The site on this HIRAN domain-containing protein from Sphingomonas poses a mixed chemical problem. Hydrophobic side chains lie scattered over strands and loops, among charged residues and exposed backbone groups, so a binder must cover nonpolar patches while satisfying their polar neighbors. The binder here is a 113-residue nanobody. All structures and binding effects are computed, not measured.

Target sequence: MGCNDFSLPAVGEVYDNEDGTSRQDELRLLVPGDVLALVREPDNPHDRMAVAIFTARGVRVGYLRRDRAVWVGSKIDRGYPINVIVERVKGAHLQGAKLGLVMRVNMDGEEPELDEQPVRRAAA

Starting nanobody: QVQLVESGGGLVQPGRSLRLSCAASGYIFRRAIRAWYRQAPGKQRELVASITYNGRAYYADSVKGRFTISRDNGKNTVYLQMNSLKPEDTAVYYCNVISSPYWGQGTQVTVSS

This is the structural model for those sequences.
Amino acid sequence: MGCNDFSLPAVGEVYDNEDGTSRQDELRLLVPGDVLALVREPDNPHDRMAVAIFTARGVRVGYLRRDRAVWVGSKIDRGYPINVIVERVKGAHLQGAKLGLVMRVNMDGEEPELDEQPVRRAAA
Amino acid sequence: QVQLVESGGGLVQPGRSLRLSCAASGYIFRRAIRAWYRQAPGKQRELVASITYNGRAYYADSVKGRFTISRDNGKNTVYLQMNSLKPEDTAVYYCNVISSPYWGQGTQVTVSS
């Protein structure tokens, strides 16, 4: 059981990236258990505390909410072993819905656990 | 903070194989997503393959089935096995961690008759 695990929703999933890649299109490819990376963006002109969320395909899909970004960003800067996976994609079962991302996070170097069990590996 | 050095490129005939290596010096977060990219002349750099800490690999459609990414957990090294090479695979190949803006010199792969 992942007692030190917690869930985090993303923000900004509805916007496209500056390079033209679609966050929404990338979210359609994610399944629970997929590994994500949290990346500090200190040069972000809108928020130097920003923490971006990237997939294994190298696509940004959103950000942490500001209050969480400050706290998590501090842990990243201090070298904490943070592991992040997809918990679920909100709206995935609804045709035409805007998708949201919920992550499962562990900051103690352990594999995050989903409520019942990890359900998916990488989509091909 | 970390330096990644690519090696293993060369000139080969179509249909042959090459194995690229990505050696890291300095600290890499153990759970970082490691990746290979390539850039052909006049084209944008593209992601070729990535691998997560638990061994899941992702591939661009143009290389799926021909290329294999792997990692050696004990040596902080990532490999790209490139089989059935085609002239279209000609590019400078780079390794990196996902989202890092820092690039090495890469290793040239040329596939030519």

Numbering is sequential along each chain and follows no antibody scheme. In the starting model, the binder's CDR1 meets target P81, I82, N83 and G109, and also reaches V35 and A56. CDR2 covers target D34, V35, A56, R57 and E111, while CDR3 rests against target V39, F54 and G58.

The first variant carries Y58P in CDR2, and the predicted verdict is a large loss relative to the starting design. Binder Y58 lies against target A56 and R57, whereas the proline variant has no reliable pose. Proline removes the aromatic ring and constrains the backbone, and either effect could be responsible.

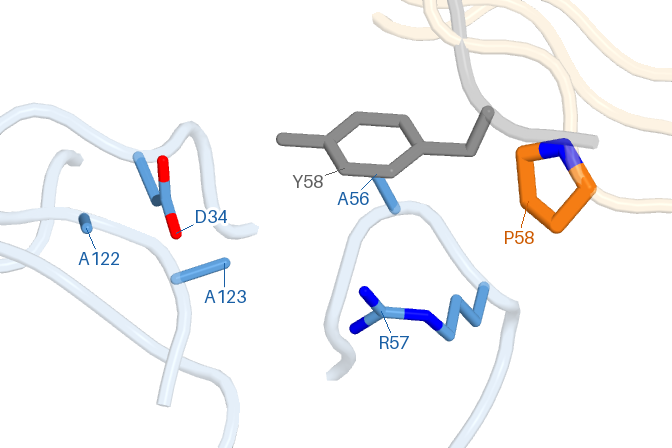
Y58P near target D34, A56 and R57, with the old side chain in gray, the new one in orange and target residues in blue. Only one of the repeated predictions is pictured each time, with dashes for its possible hydrogen bonds; a bond that most other predictions lack is treated as absent in the text.

Against the starting design, the I98F variant loses heavily on predicted affinity. Binder I98, in CDR3, sits on target F54 and G58. With phenylalanine there, the complex cannot be placed with confidence, which suggests that hydrophobicity is not enough and the ring fits this spot poorly.

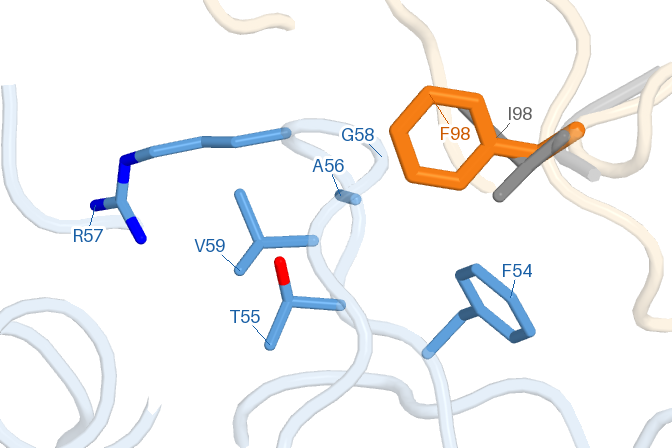
I98F, laid onto the earlier design's pose, beside target F54, A56 and G58.

With the starting design still the baseline, F29I plus Y53L sharply lowers computed affinity. Binder F29 in CDR1 covers target P81 and I82, and binder Y53 in CDR2 contacts target V35 and hydrogen-bonds to E111. The variant yields no dependable pose. Both rings are gone and leucine cannot make the hydrogen bond, but the two effects cannot be separated.

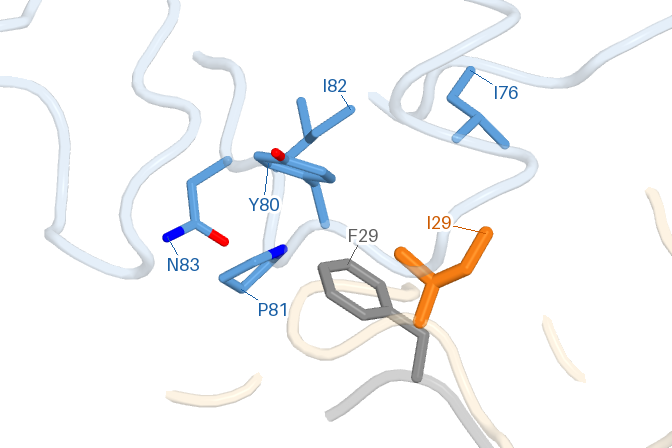
F29I with target Y80, P81, I82 and N83.

T52V and Y58E together in CDR2 are predicted to make a poorer binder than the start. Binder T52 originally touches target V35, and binder Y58 spans target A56 and R57. Glutamate could in principle pair with that arginine, but the model is too uncertain to show new contacts.

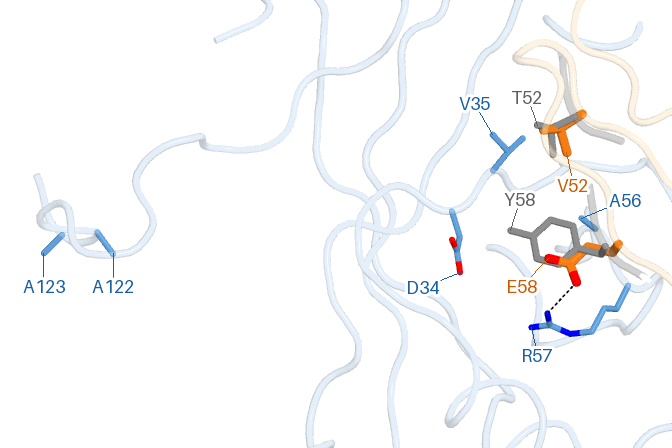
Y58E and T52V with target D34, V35, A56 and R57.

In the model, F29N with S99F appears favorable to binding. Binder N29 keeps the contact with target P81, gives up I82 and adds a hydrogen bond to N83. In CDR3, F99 touches target V39, where serine touched both V39 and F54. Binder R31 gains target E110 and E111, binder I33 gains target L36, and binder I98 loses target F54 and G58. The amide's hydrogen bond may help, although neither change is isolated. Both are carried forward in the best design so far.

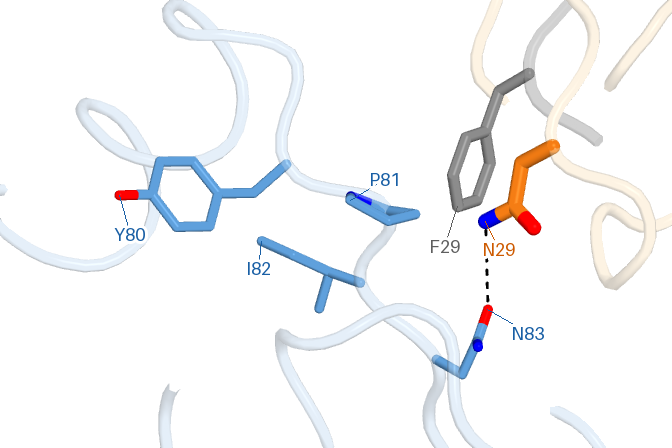
F29N with target Y80, P81, I82 and N83.

For R31A combined with T52V, the computed verdict is a large loss. Binder R31, in CDR1, lies along target N83, E110 and E111 and hydrogen-bonds to the G109 backbone, while alanine only grazes N83. Binder V52 still touches target V35. The lost arginine contacts are the visible difference, but the cost could also come from the valine or from the combination.

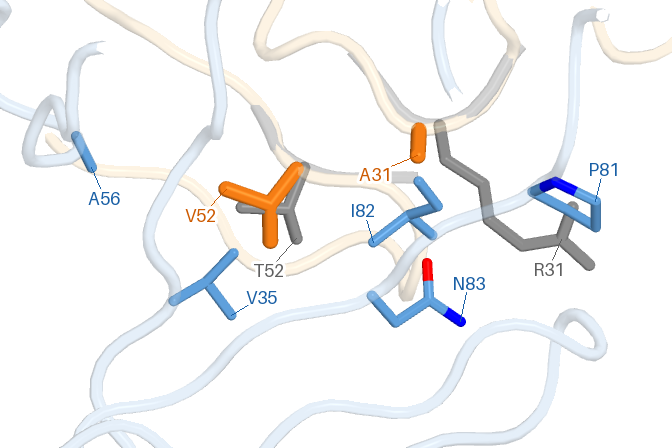
R31A and T52V near target V35, P81, I82 and N83, with the old binder laid onto the new pose.

Against the best design so far, the R56K variant ties on predicted affinity. Both arginine and lysine at this CDR2 position form a salt bridge with target D34, so either positive group seems to serve. The change is not kept.

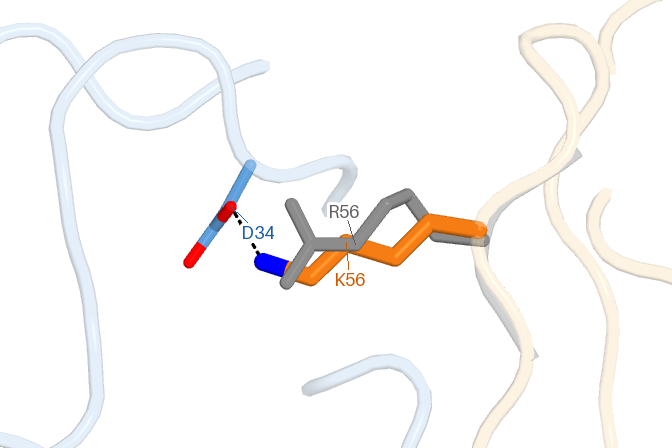
R56K with target D34.

From the same baseline, T52V plus R56K lowers modelled affinity. Binder V52 stays on target V35, but binder K56 now scarcely reaches target D34. Binder N29, R31 and I33 lose contact with target P81, E110 and L36, respectively, although R31 gains a salt bridge to target E111. Because R56K alone is neutral, T52V is the likelier cause. Valine has a methyl where threonine has a hydroxyl, and that hydroxyl may help shape the loop.

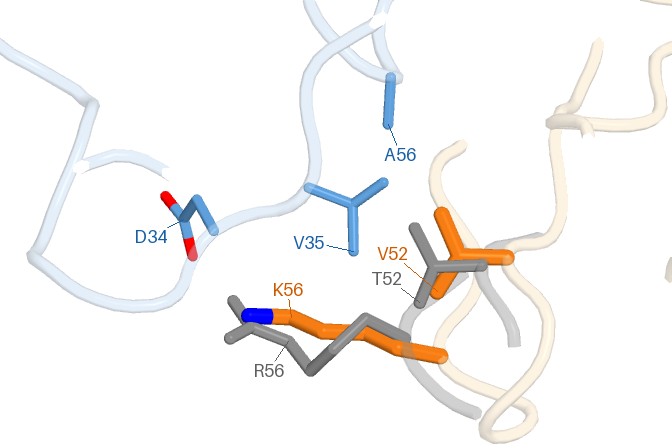
T52V and R56K with target D34, V35 and A56.

R56K together with F99G is expected to give a better binder than the best design so far. Binder K56 has no stable target contact in place of the salt bridge, and G99 only brushes target V39 and F54, where phenylalanine rested on V39. Binder R31 leaves target E110 and settles on P81 and I82 with a hydrogen bond to N83, while binder N29 releases target P81 and N83. Given the neutral result for R56K alone, glycine probably supplies the gain, perhaps by letting the nanobody reseat. Both changes are carried forward.

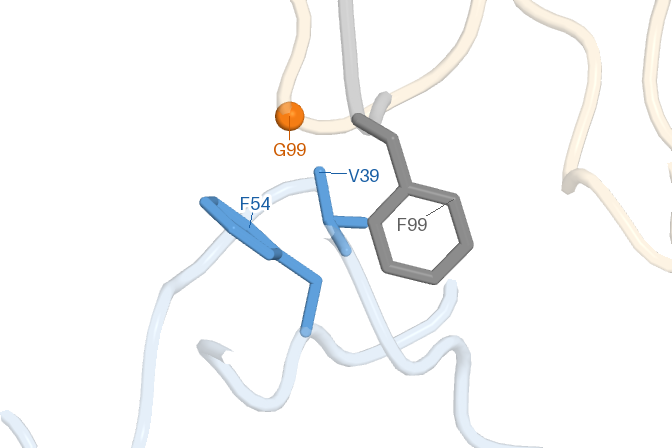
F99G near target V39 and F54, with the old binder laid onto the new pose.

Placed in this new design, R31W with G99Y appears strongly unfavorable to predicted binding. Binder W31 lies over target N83, G109, E110 and E111, giving up P81, I82 and the hydrogen bond to N83. Binder Y99 contacts target V39 and F54 and hydrogen-bonds to the G58 backbone. Binder I98 loses target F54, and binder I33 exchanges target A37 for V35. The two large rings make contacts of their own, but may displace more useful ones.

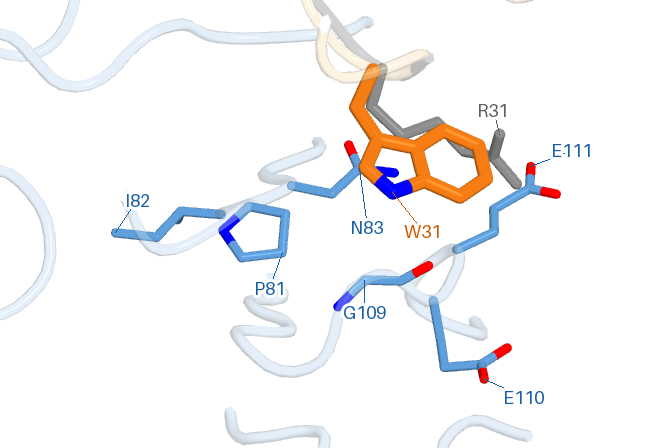
R31W near target P81, I82, N83 and E111, with the old binder laid onto the new pose.

The next variant pairs S50Y with G99I, and the predicted verdict is a large loss. Binder S50, in CDR2, hydrogen-bonds to the backbone of target A56, and binder G99 lies lightly against target V39 and F54. No trustworthy pose emerges after the changes. Crowding is plausible at either position, since both replacements are much larger.

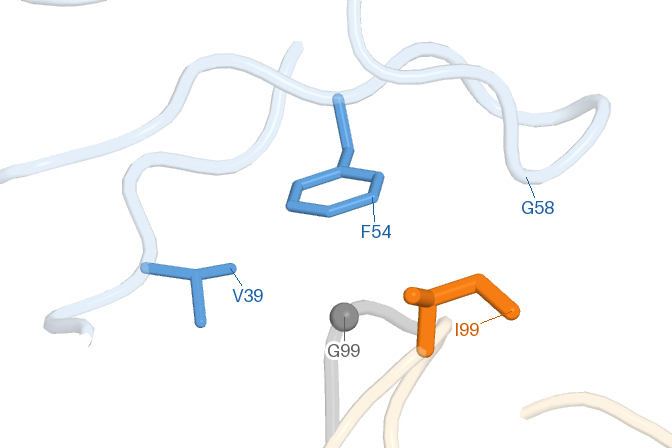
G99I, laid onto the earlier design's pose, beside target V39, F54 and G58.

Against the best design so far, the I98T variant loses by a wide margin on computed affinity. In that design, binder I98 spans target F54, A56 and G58, whereas threonine reaches only F54. The shorter, more polar side chain probably covers too little of the patch. Together with I98F, this points to a need for both the size and the nonpolar character of isoleucine.

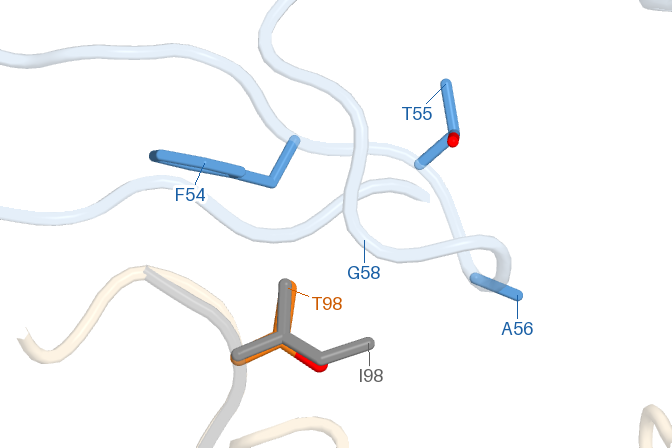
I98T with target F54, T55, A56 and G58.

With the baseline unchanged, N29S plus G99T greatly lowers predicted affinity. Binder N29 has only a glancing contact with target Y80, and serine has no lasting contact at all. Binder T99 sits more firmly on target F54 than glycine does, but binder R31 comes away from target P81 and I82. As in the R31W and G99Y variant, uncovering that patch may outweigh added contact at binder position 99.

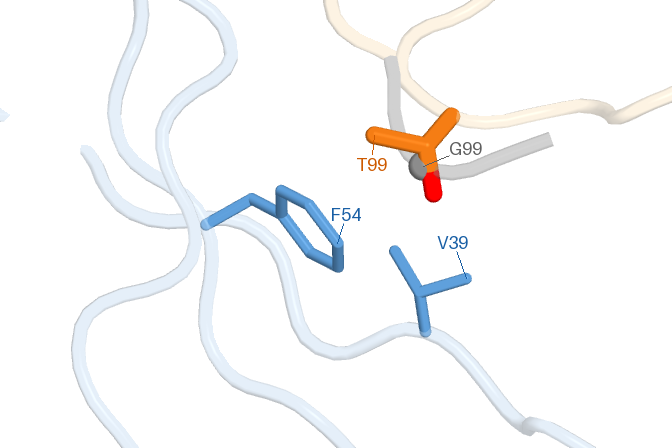
G99T with target V39 and F54.

Y27K and R31Y in CDR1 are predicted to leave the binder on par with the best design so far. Binder K27 drops tyrosine's faint contact with target G79. Binder Y31 keeps target P81, I82 and N83 covered and hydrogen-bonds to the G109 backbone instead of N83. Elsewhere, binder Y53 loses its hydrogen bond to target E111, binder I98 loses target A56, and binder I33 gains target V35. The gains and losses may cancel, and neither change is kept.

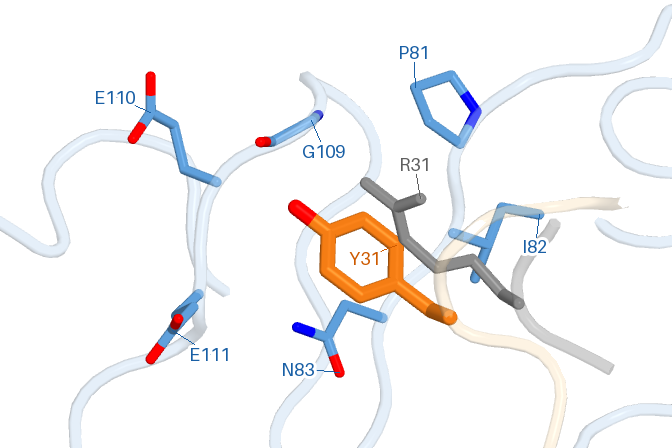
R31Y with target P81, I82, N83 and G109.

Y27G with N54M seems unfavorable to binding in the model. Binder G27 loses the light touch on target G79. In CDR2, M54 rests against target E111, where asparagine only skimmed V35 and E111, and binder I33 gains target V35. These contacts do not readily explain the loss, though glycine could loosen CDR1 and methionine offers a carboxylate little.

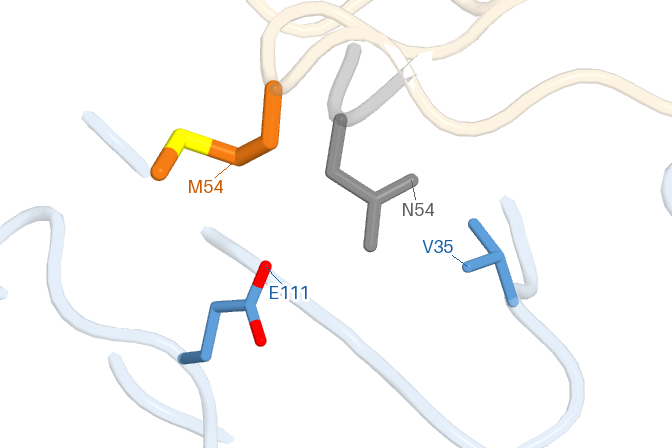
N54M with target V35 and E111.

For R31A on its own, the computed verdict is a gain. Alanine keeps the contacts with target P81 and I82 and gives up those with N83. Two hydrogen bonds to the target backbone appear, from binder Y27 to G79 and from binder N29 to Y80, suggesting that the small side chain lets CDR1 lie closer. The earlier variant containing R31A also carried T52V and lacked R56K and F99G, which may account for its different result. The change is carried forward.

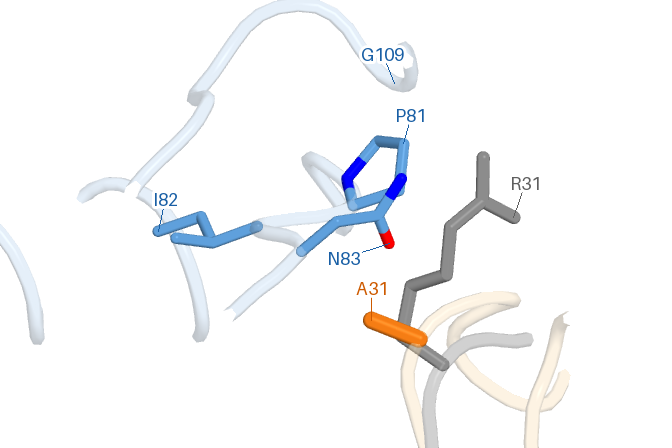
R31A with target P81, I82, N83 and G109.

Against the updated design, the N29V variant loses heavily on predicted affinity. Binder N29 hydrogen-bonds to the backbone of target Y80, while valine makes only marginal contact with target I76. Binder A31 also loses target P81. Valine's side chain cannot hydrogen-bond, and its branching may disturb the way the loop sits.

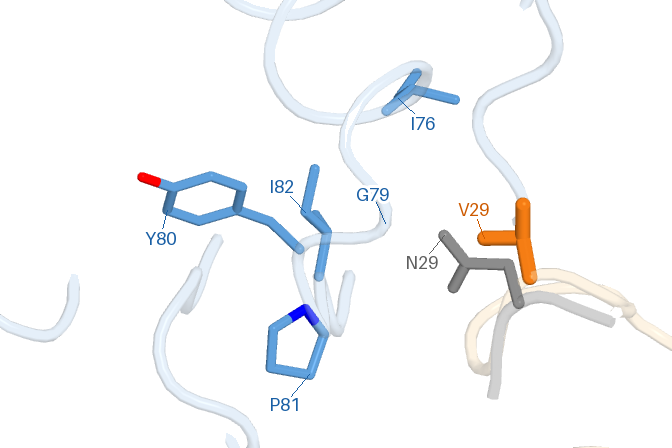
N29V with target I76, Y80 and P81.

The best design overall carries F29N, R31A, R56K and S99G, the last reached by way of phenylalanine. It is predicted to bind far better than the start, and its interface is modelled with confidence.

Final nanobody: QVQLVESGGGLVQPGRSLRLSCAASGYINRAAIRAWYRQAPGKQRELVASITYNGKAYYADSVKGRFTISRDNGKNTVYLQMNSLKPEDTAVYYCNVIGSPYWGQGTQVTVSS

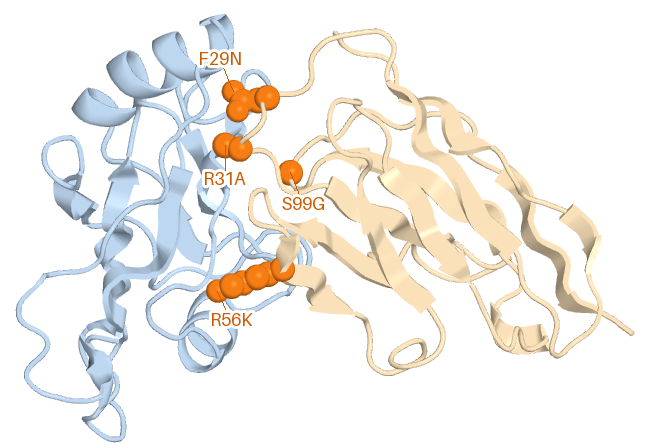
The whole final complex, with the target in pale blue, the binder in pale orange and the side chains that differ from the start as orange spheres.

The predictions favor a binder whose CDR1 follows the target loop from G79 to I82. Binder Y27 and N29 hydrogen-bond to its backbone, a small A31 covers target P81 and I82, and binder R30 hydrogen-bonds to the backbone of target G109. In CDR3, they favor a medium-sized aliphatic residue, I98, over target F54, A56 and G58, with glycine beside it at position 99. In CDR2, the best design retains S50 for the backbone of target A56, T52 on target V35, Y53 on target V35, N83 and E111, and Y58 on target A56 and R57. Binder I33 on target A37 and A56, binder L47 on target R57, and a hydrogen bond from binder Y102 to target D43 complete the modelled interface, although these three positions are untested. The salt bridge to target D34 appears dispensable.

The clearest binder changes to avoid, each predicted to be costly alone, are valine at 29, proline at 58, and phenylalanine or threonine at 98. Valine at 52 accompanies a loss in every variant that contains it. Tyrosine at 50, leucine at 53, and tyrosine, isoleucine or threonine at 99 are suspect only from paired changes, and phenylalanine at 99 appears in a predicted gain, so size alone is no rule there. Overall, the predictions favor hydrogen bonds to the target's exposed backbone and well-fitted cover of its hydrophobic patches over simply adding larger side chains.